# Nanobody variants against a molybdopterin synthase sulfur carrier subunit

Target, a bacterial molybdopterin synthase sulfur carrier subunit: MLNSSVLSKTAIDHDSKQLSPTIEIKIECFGAIERLLPSDLSLQTKSGMTISDILDDLICRYPKAESLLDRCACAIGEDIIPRQTLLESDSTVVLLSPVAGG

Starting nanobody, numbered sequentially rather than by an antibody scheme: QVQLQESGGGLVQAGGSLRLSCTTSGFTRSLQVSSWFRQAPGEEREFVGAISRSGGGTDYADSVKGRFTISRDNAKNTFYLQMNSLKTEDTAVYYCAKGTSLVAWDRPEEYDYWGQGTQVTVSS

The predicted pose of the binder on its target:
Amino acid sequence: MLNSSVLSKTAIDHDSKQLSPTIEIKIECFGAIERLLPSDLSLQTKSGMTISDILDDLICRYPKAESLLDRCACAIGEDIIPRQTLLESDSTVVLLSPVAGG
Amino acid sequence: QVQLQESGGGLVQAGGSLRLSCTTSGFTRSLQVSSWFRQAPGEEREFVGAISRSGGGTDYADSVKGRFTISRDNAKNTFYLQMNSLKTEDTAVYYCAKGTSLVAWDRPEEYDYWGQGTQVTVSS
Repeated sequence: MLNSSVLSKTAIDHDSKQLSPTIEIKIECFGAIERLLPSDLSLQTKSGMTISDILDDLICRYPKAESLLDRCACAIGEDIIPRQTLLESDSTVVLLSPVAGG
Repeated sequence: QVQLQESGGGLVQAGGSLRLSCTTSGFTRSLQVSSWFRQAPGEEREFVGAISRSGGGTDYADSVKGRFTISRDNAKNTFYLQMNSLKTEDTAVYYCAKGTSLVAWDRPEEYDYWGQGTQVTVSS
């Protein structure tokens, strides 16, 4: 069983400089989804993850938001962007849900 | 209920190639990362590499970068480790794992499901 190597975990953590960097993603929500997610939501992820990866994580954390998260539009800045977009640096991802009613 | 099964291990000459497979039965949306670890006799468990479910994120230990590639085939519930330019130092039991972390891919405690391991032996 691999979890018996507590001391080796410390050594592996010291070598983490060899891994892809961690970035911070801030989530801003507009529309109906605002009621289902925290207003100051942020998370950390490895560089190179897609928006789809982030949304799957949010659905697992906030299952009541699944329907709206599956249907929301995603934006960075002024641009609507596809969910397969890679996130290479700290970003603010805006989620634009259908308004109540839609 | 999620189960992982490695296959493809064996004996190979140094400089050769080998491809490991990890087939997953069962599904949960929270399993966002698939990874390979290895453990040589008398040594500590070592992170090899990981891939996100979408395939957009990958990461590798420096010792294998440029030689090993992780890929996935979500339709077959399988992910792979292609090992090229094998060295005797790559000899180990290789384990596949799946977990939920978006950041701590090199930490075994972040993985909820593990295969039973497959032996890879690289001879000189």

Every structure and outcome here is a computed prediction, and none has been confirmed by experiment.

## CDR2 and CDR3 beside the target's loops

The starting nanobody is the first template, the running best against which a variant is judged. Its CDR2 residue S52 rests against target M49. Is S52Q an upgrade?

No, it is predicted to be a large downgrade, and S52 stays. The variant cannot be placed reliably on the target, so there are no new contacts to read. Glutamine may be too long for the space that serine occupies.

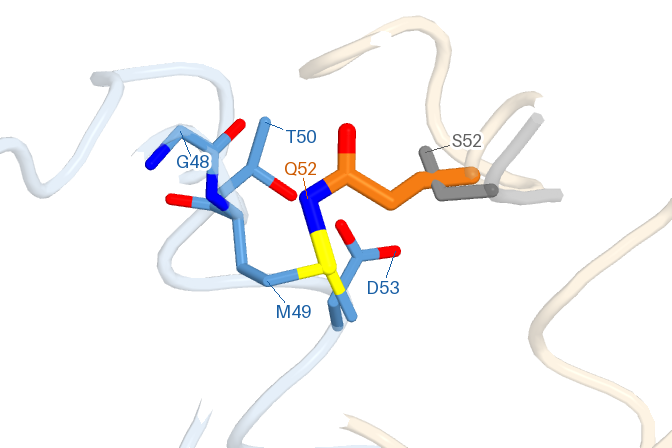
S52Q, with the old side chain in gray, the new one in orange and target G48, M49, T50 and D53 in blue. In every panel, a dashed line is a polar contact in that particular model; the text counts only contacts that most of the models share.

Binder A104, in CDR3, has no stable contact with the target. With A104Y, is binding tightened or loosened?

Seemingly neither, according to the prediction, so the template is unchanged. Tyrosine finds no lasting partner either, which suggests that its ring adds little useful surface. Elsewhere, binder V103 meets target T22, while binder K65 loses its hydrogen bond to the backbone of target Q18.

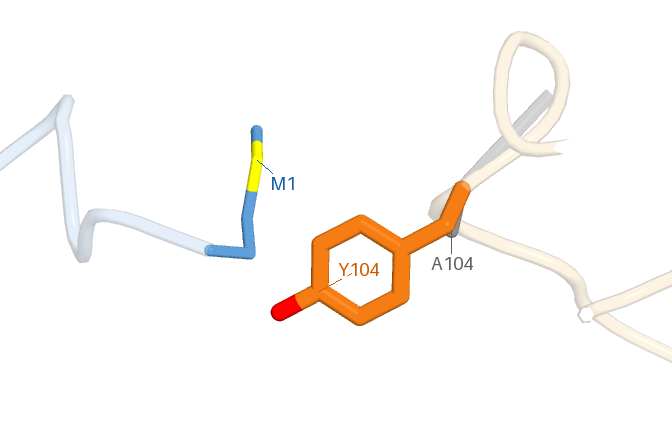
A104Y, shown with target M1.

## Charged side chains across the CDRs

In CDR1, binder R29 forms salt bridges with target D56, E66 and D70 and lies against I59 and C60. How does R29Y affect recognition of the target?

Predicted recognition suffers, and R29 is retained. Tyrosine still touches target I59 and C60, but the salt bridges vanish, as does the hydrogen bond from binder D62 to target Q18. A neutral ring probably cannot replace a positive charge on this acidic, helical surface.

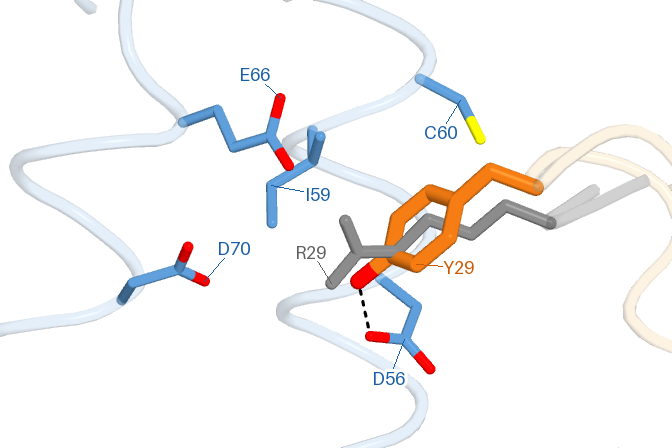
R29Y, shown with target D56, I59, C60, E66 and D70.

Binder E109 lies in CDR3 and does not consistently touch the target. Is E109D an upgrade?

No, it is modelled as more of a sidegrade and is set aside. Aspartate also lacks a partner, and the hydrogen bond between binder D62 and target Q18 drops out. Shortening an unengaged side chain while keeping its charge presumably changes little.

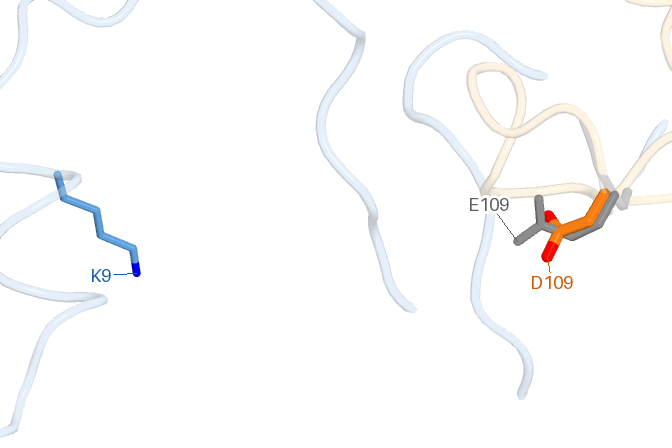
E109D, shown with target K9.

Binder R53, in CDR2, makes a salt bridge with target D56. Does R53K tighten or loosen binding?

It tightens binding, by the look of the prediction, and this variant becomes the template. Lysine preserves the bridge to target D56. Binder V103 gains contact with target T22 but loses its backbone hydrogen bond to K46, and binder R29 leaves target C60. These small exchanges do not clearly explain the gain.

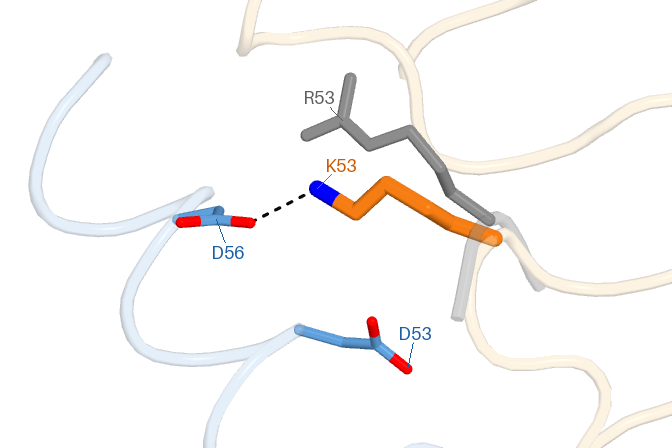
R53K, shown with target D53 and D56.

## CDR2 at target M49 and the acidic helix

With K53 now beside it, binder S52 still leans on target M49. What does S52D do to recognition?

Recognition is predicted to suffer badly, and the edit is dropped. No dependable binding arrangement emerges. Repulsion from nearby target D53 is conceivable, but neutral glutamine also fares poorly here, so limited room is the simpler inference for both.

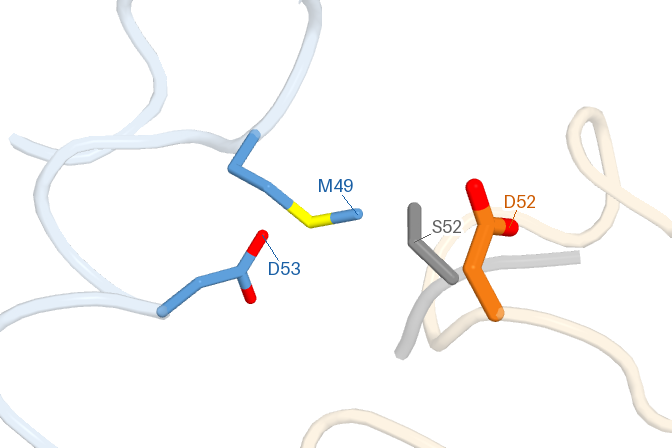
S52D, shown with target M49 and D53.

The template's K53 pairs its charge with target D56. Is K53T an upgrade?

No, the computed result is a steep downgrade, so K53 stays. Threonine holds no steady contact with the target. Binder Q32 picks up target D53, but binder R29, F47 and D62 each lose some packing. Since lysine and arginine both bridge to target D56, this position appears to need reach and positive charge, and threonine offers neither.

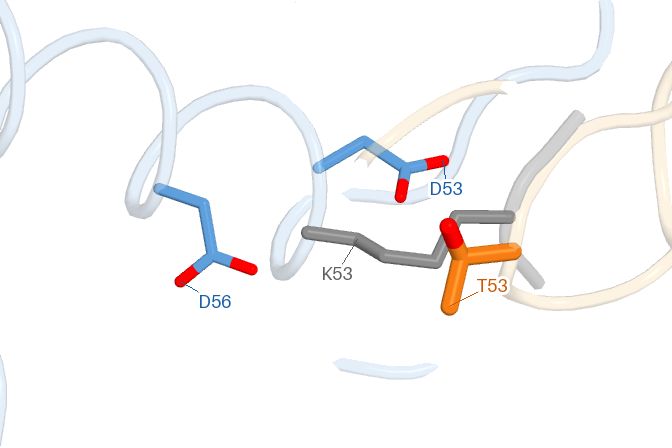
K53T, shown with target D53 and D56.

## The target's loops at L19 and G48

In CDR3, binder D106 sits against target L19. With D106K, is binding tightened or loosened?

Apparently neither in the model, and the template keeps D106. Lysine has no regular partner, binder F47 and D59 lose touch with target L19, and D59 gives up its hydrogen bond to the backbone of target S20. New packing of binder Q32 on target D53 and binder L102 on target I54 may compensate.

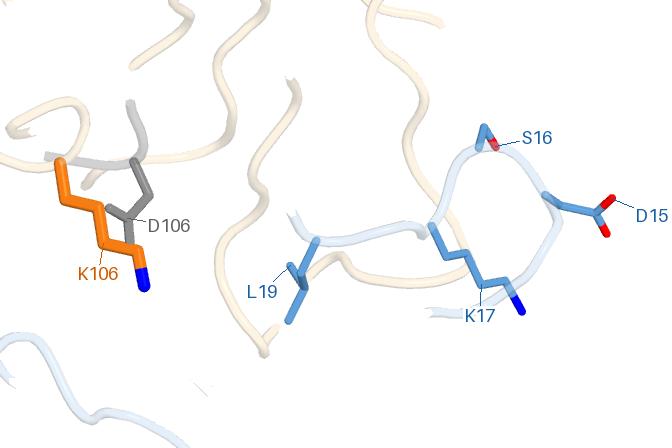
D106K, shown with target D15, S16, K17 and L19.

Binder G57, in CDR2, shares a backbone-to-backbone hydrogen bond with target G48. How well does the binder recognise the target after G57A?

Predicted recognition improves, and A57 joins K53 in the template. Alanine nestles against target G48, although the hydrogen bond is no longer seen. Its methyl group plausibly fills a small gap beside the target loop, and replacing glycine may also make CDR2 less flexible.

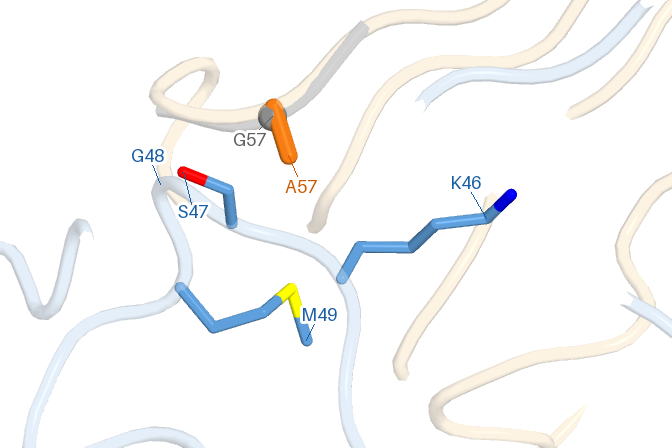
G57A, shown with target K46, S47, G48 and M49.

## CDR2 around target D53

In this template, binder K53 still forms its salt bridge with target D56. Is the reversion K53R an upgrade?

No, the prediction is closer to a sidegrade, and lysine remains. Arginine bridges to both target D53 and D56, but the binder shifts and its D59 stops packing against target L19 and S20. These changes may cancel. Lysine's earlier advantage thus seems to depend on the surrounding sequence.

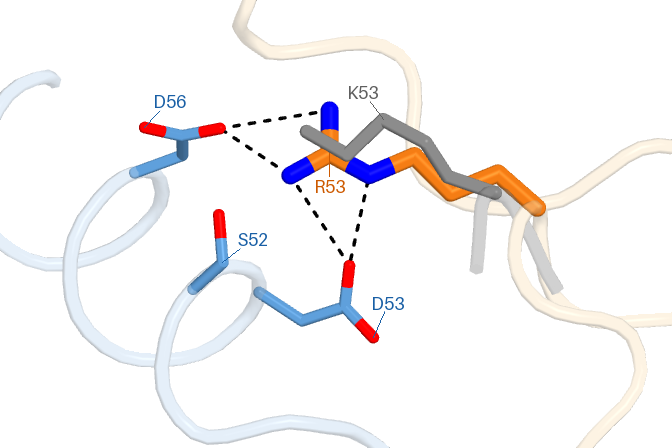
K53R, shown with target S52, D53 and D56.

Next along CDR2, binder S54 makes a hydrogen bond to target D53. Does S54D tighten or loosen the hold on the target?

The expected hold is about the same, so S54 stays. Aspartate touches target T50 and D53, hydrogen bonding to the former and, through its backbone, to the latter. It also brings a negative charge close to that of target D53, which may offset the added contacts.

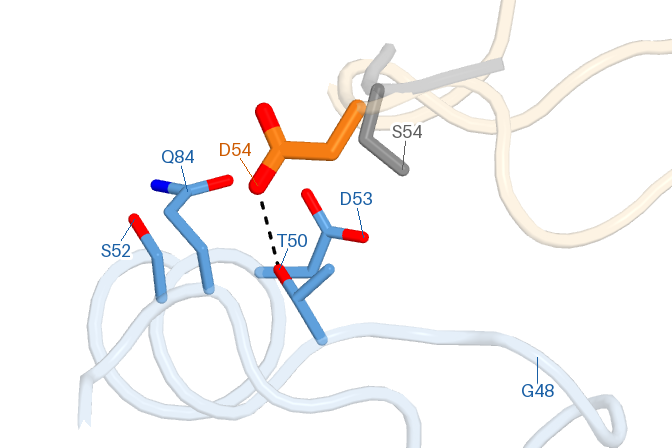
S54D, shown with target G48, T50, S52, D53 and Q84.

## The surface around target K46

Binder W105, in CDR3, lies against target K46 and M49. What is the effect of W105E on recognition?

Modelled recognition looks essentially the same, and the edit is not carried forward. Glutamate touches target L19 and K46, with no salt bridge seen. Binder L102 adds packing on target D53 and I54, and the backbone of binder A104 hydrogen bonds to target K46. These adjustments may make up for losing the large ring.

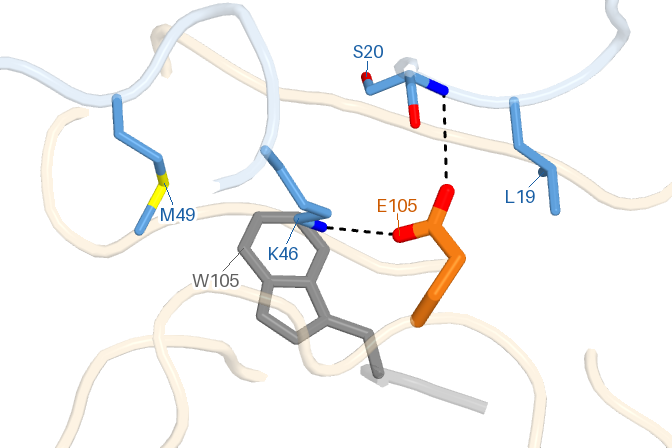
W105E, shown with target L19, S20, K46 and M49.

Binder D59, in CDR2, touches target L19 and S20, hydrogen bonds to the side chain and backbone of S20, and forms a salt bridge with K46. Is D59I an upgrade?

No, it comes out as a predicted sidegrade, and D59 is kept. Isoleucine gives up that polar network and simply rests on target K46, while binder K53 gains a salt bridge to target D53. Polar contacts must compete with water, so the network may be worth less than it appears.

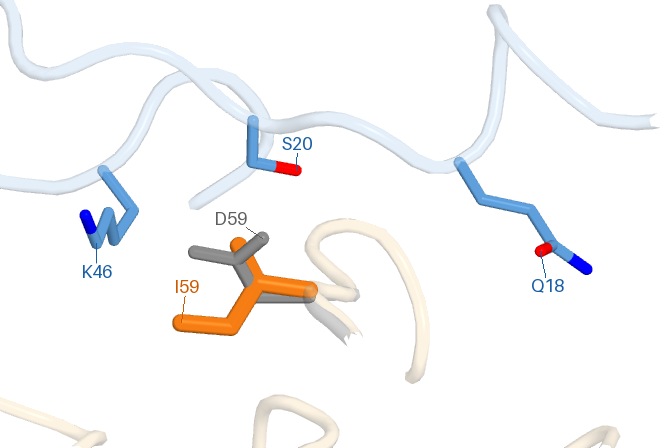
D59I, with the old binder laid onto the new pose, shown with target Q18, S20 and K46.

The template's A57 touches target G48 from CDR2. With A57V, is binding tightened or loosened?

Tightened, judging by the prediction, and V57 enters the template. Valine spans target K46, G48 and M49, and binder K53 gains a salt bridge to target D53. The branched, nonpolar side chain probably fits this loop more fully than a methyl group does. The same new bridge appears with D59I for no net gain, which hints that the packing matters.

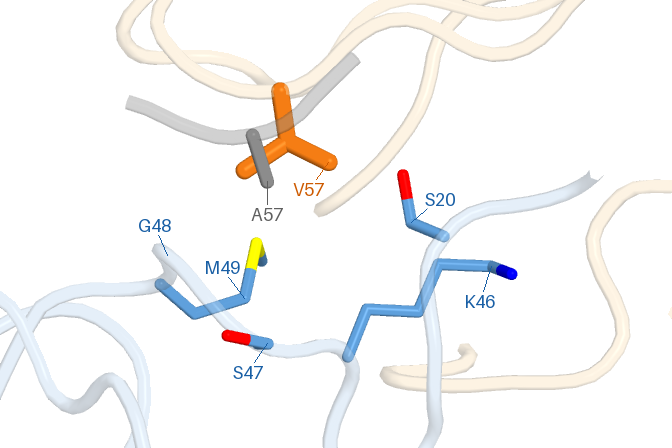
A57V, shown with target S20, K46, S47, G48 and M49.

Binder V57 now sits against target K46, G48 and M49. How does recognition respond to V57Y?

Computed recognition suffers greatly, and valine stays. Tyrosine keeps contact with target G48 and reaches S20, with which it forms a hydrogen bond, but it leaves K46 and M49. Binder K53 loses its bridge to target D53, and binder D59 and D106 lose packing on target S20 and L19, respectively. The ring is probably too large for the niche that suits alanine and valine.

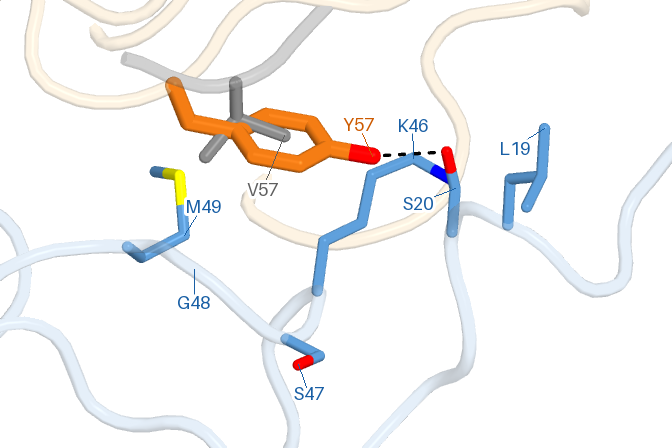
V57Y, shown with target L19, S20, K46, S47, G48 and M49.

In CDR3, binder V103 lies along a target strand at Q44 and T45. Is V103Y an upgrade?

No, it is predicted to be more of a sidegrade, and the template keeps V103. Tyrosine retains those contacts, reaches target T22 and makes a backbone hydrogen bond to target K46, while binder L102 meets target D53. There seems to be room for a ring, but the contacts do not explain why it brings no benefit.

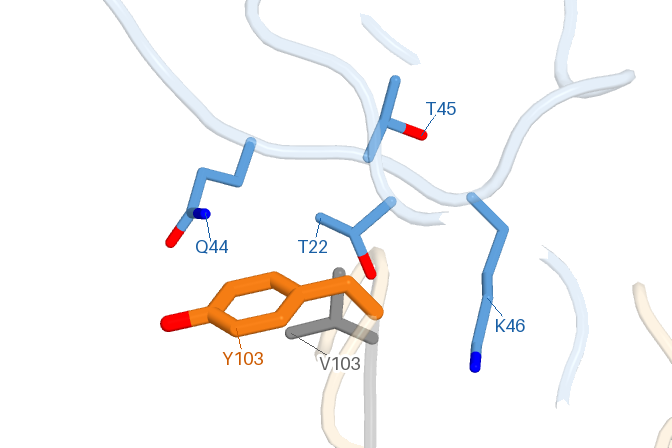
V103Y, shown with target T22, Q44, T45 and K46.

## The whole interface

The best design overall is the starting nanobody with R53K+G57V, the valine arriving by way of alanine. It is predicted to bind far better than the start, and its interface is modelled with confidence.

Its sequence is: QVQLQESGGGLVQAGGSLRLSCTTSGFTRSLQVSSWFRQAPGEEREFVGAISKSGGVTDYADSVKGRFTISRDNAKNTFYLQMNSLKTEDTAVYYCAKGTSLVAWDRPEEYDYWGQGTQVTVSS

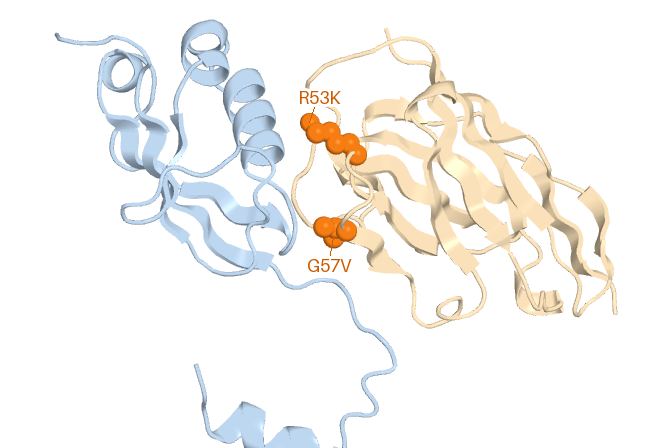
The final complex, with the target in pale blue, the binder in pale orange and the side chains that differ from the start as orange spheres.

The predictions favor long, positively charged side chains facing the target's acidic helical surface. Binder R29 pairs with target D56, E66 and D70, and binder K53 with target D53 and D56. Arginine at binder position 53 does about as well as lysine when A57 is present. Beside the target loop at G48 and M49, size appears decisive: of the residues tried, small serine is preferred at binder position 52 and compact, nonpolar valine at 57.

Binder L102 contacts target T45, K46 and D57, though no variant tests its importance. Binder positions 54, 59, 103, 104, 105, 106 and 109 each tolerate the one replacement tried, without clear benefit. The edits to avoid, by these predictions, are those that remove the positive charge at binder position 29 or 53, enlarge S52 to glutamine or aspartate, or put a ring as bulky as tyrosine at 57.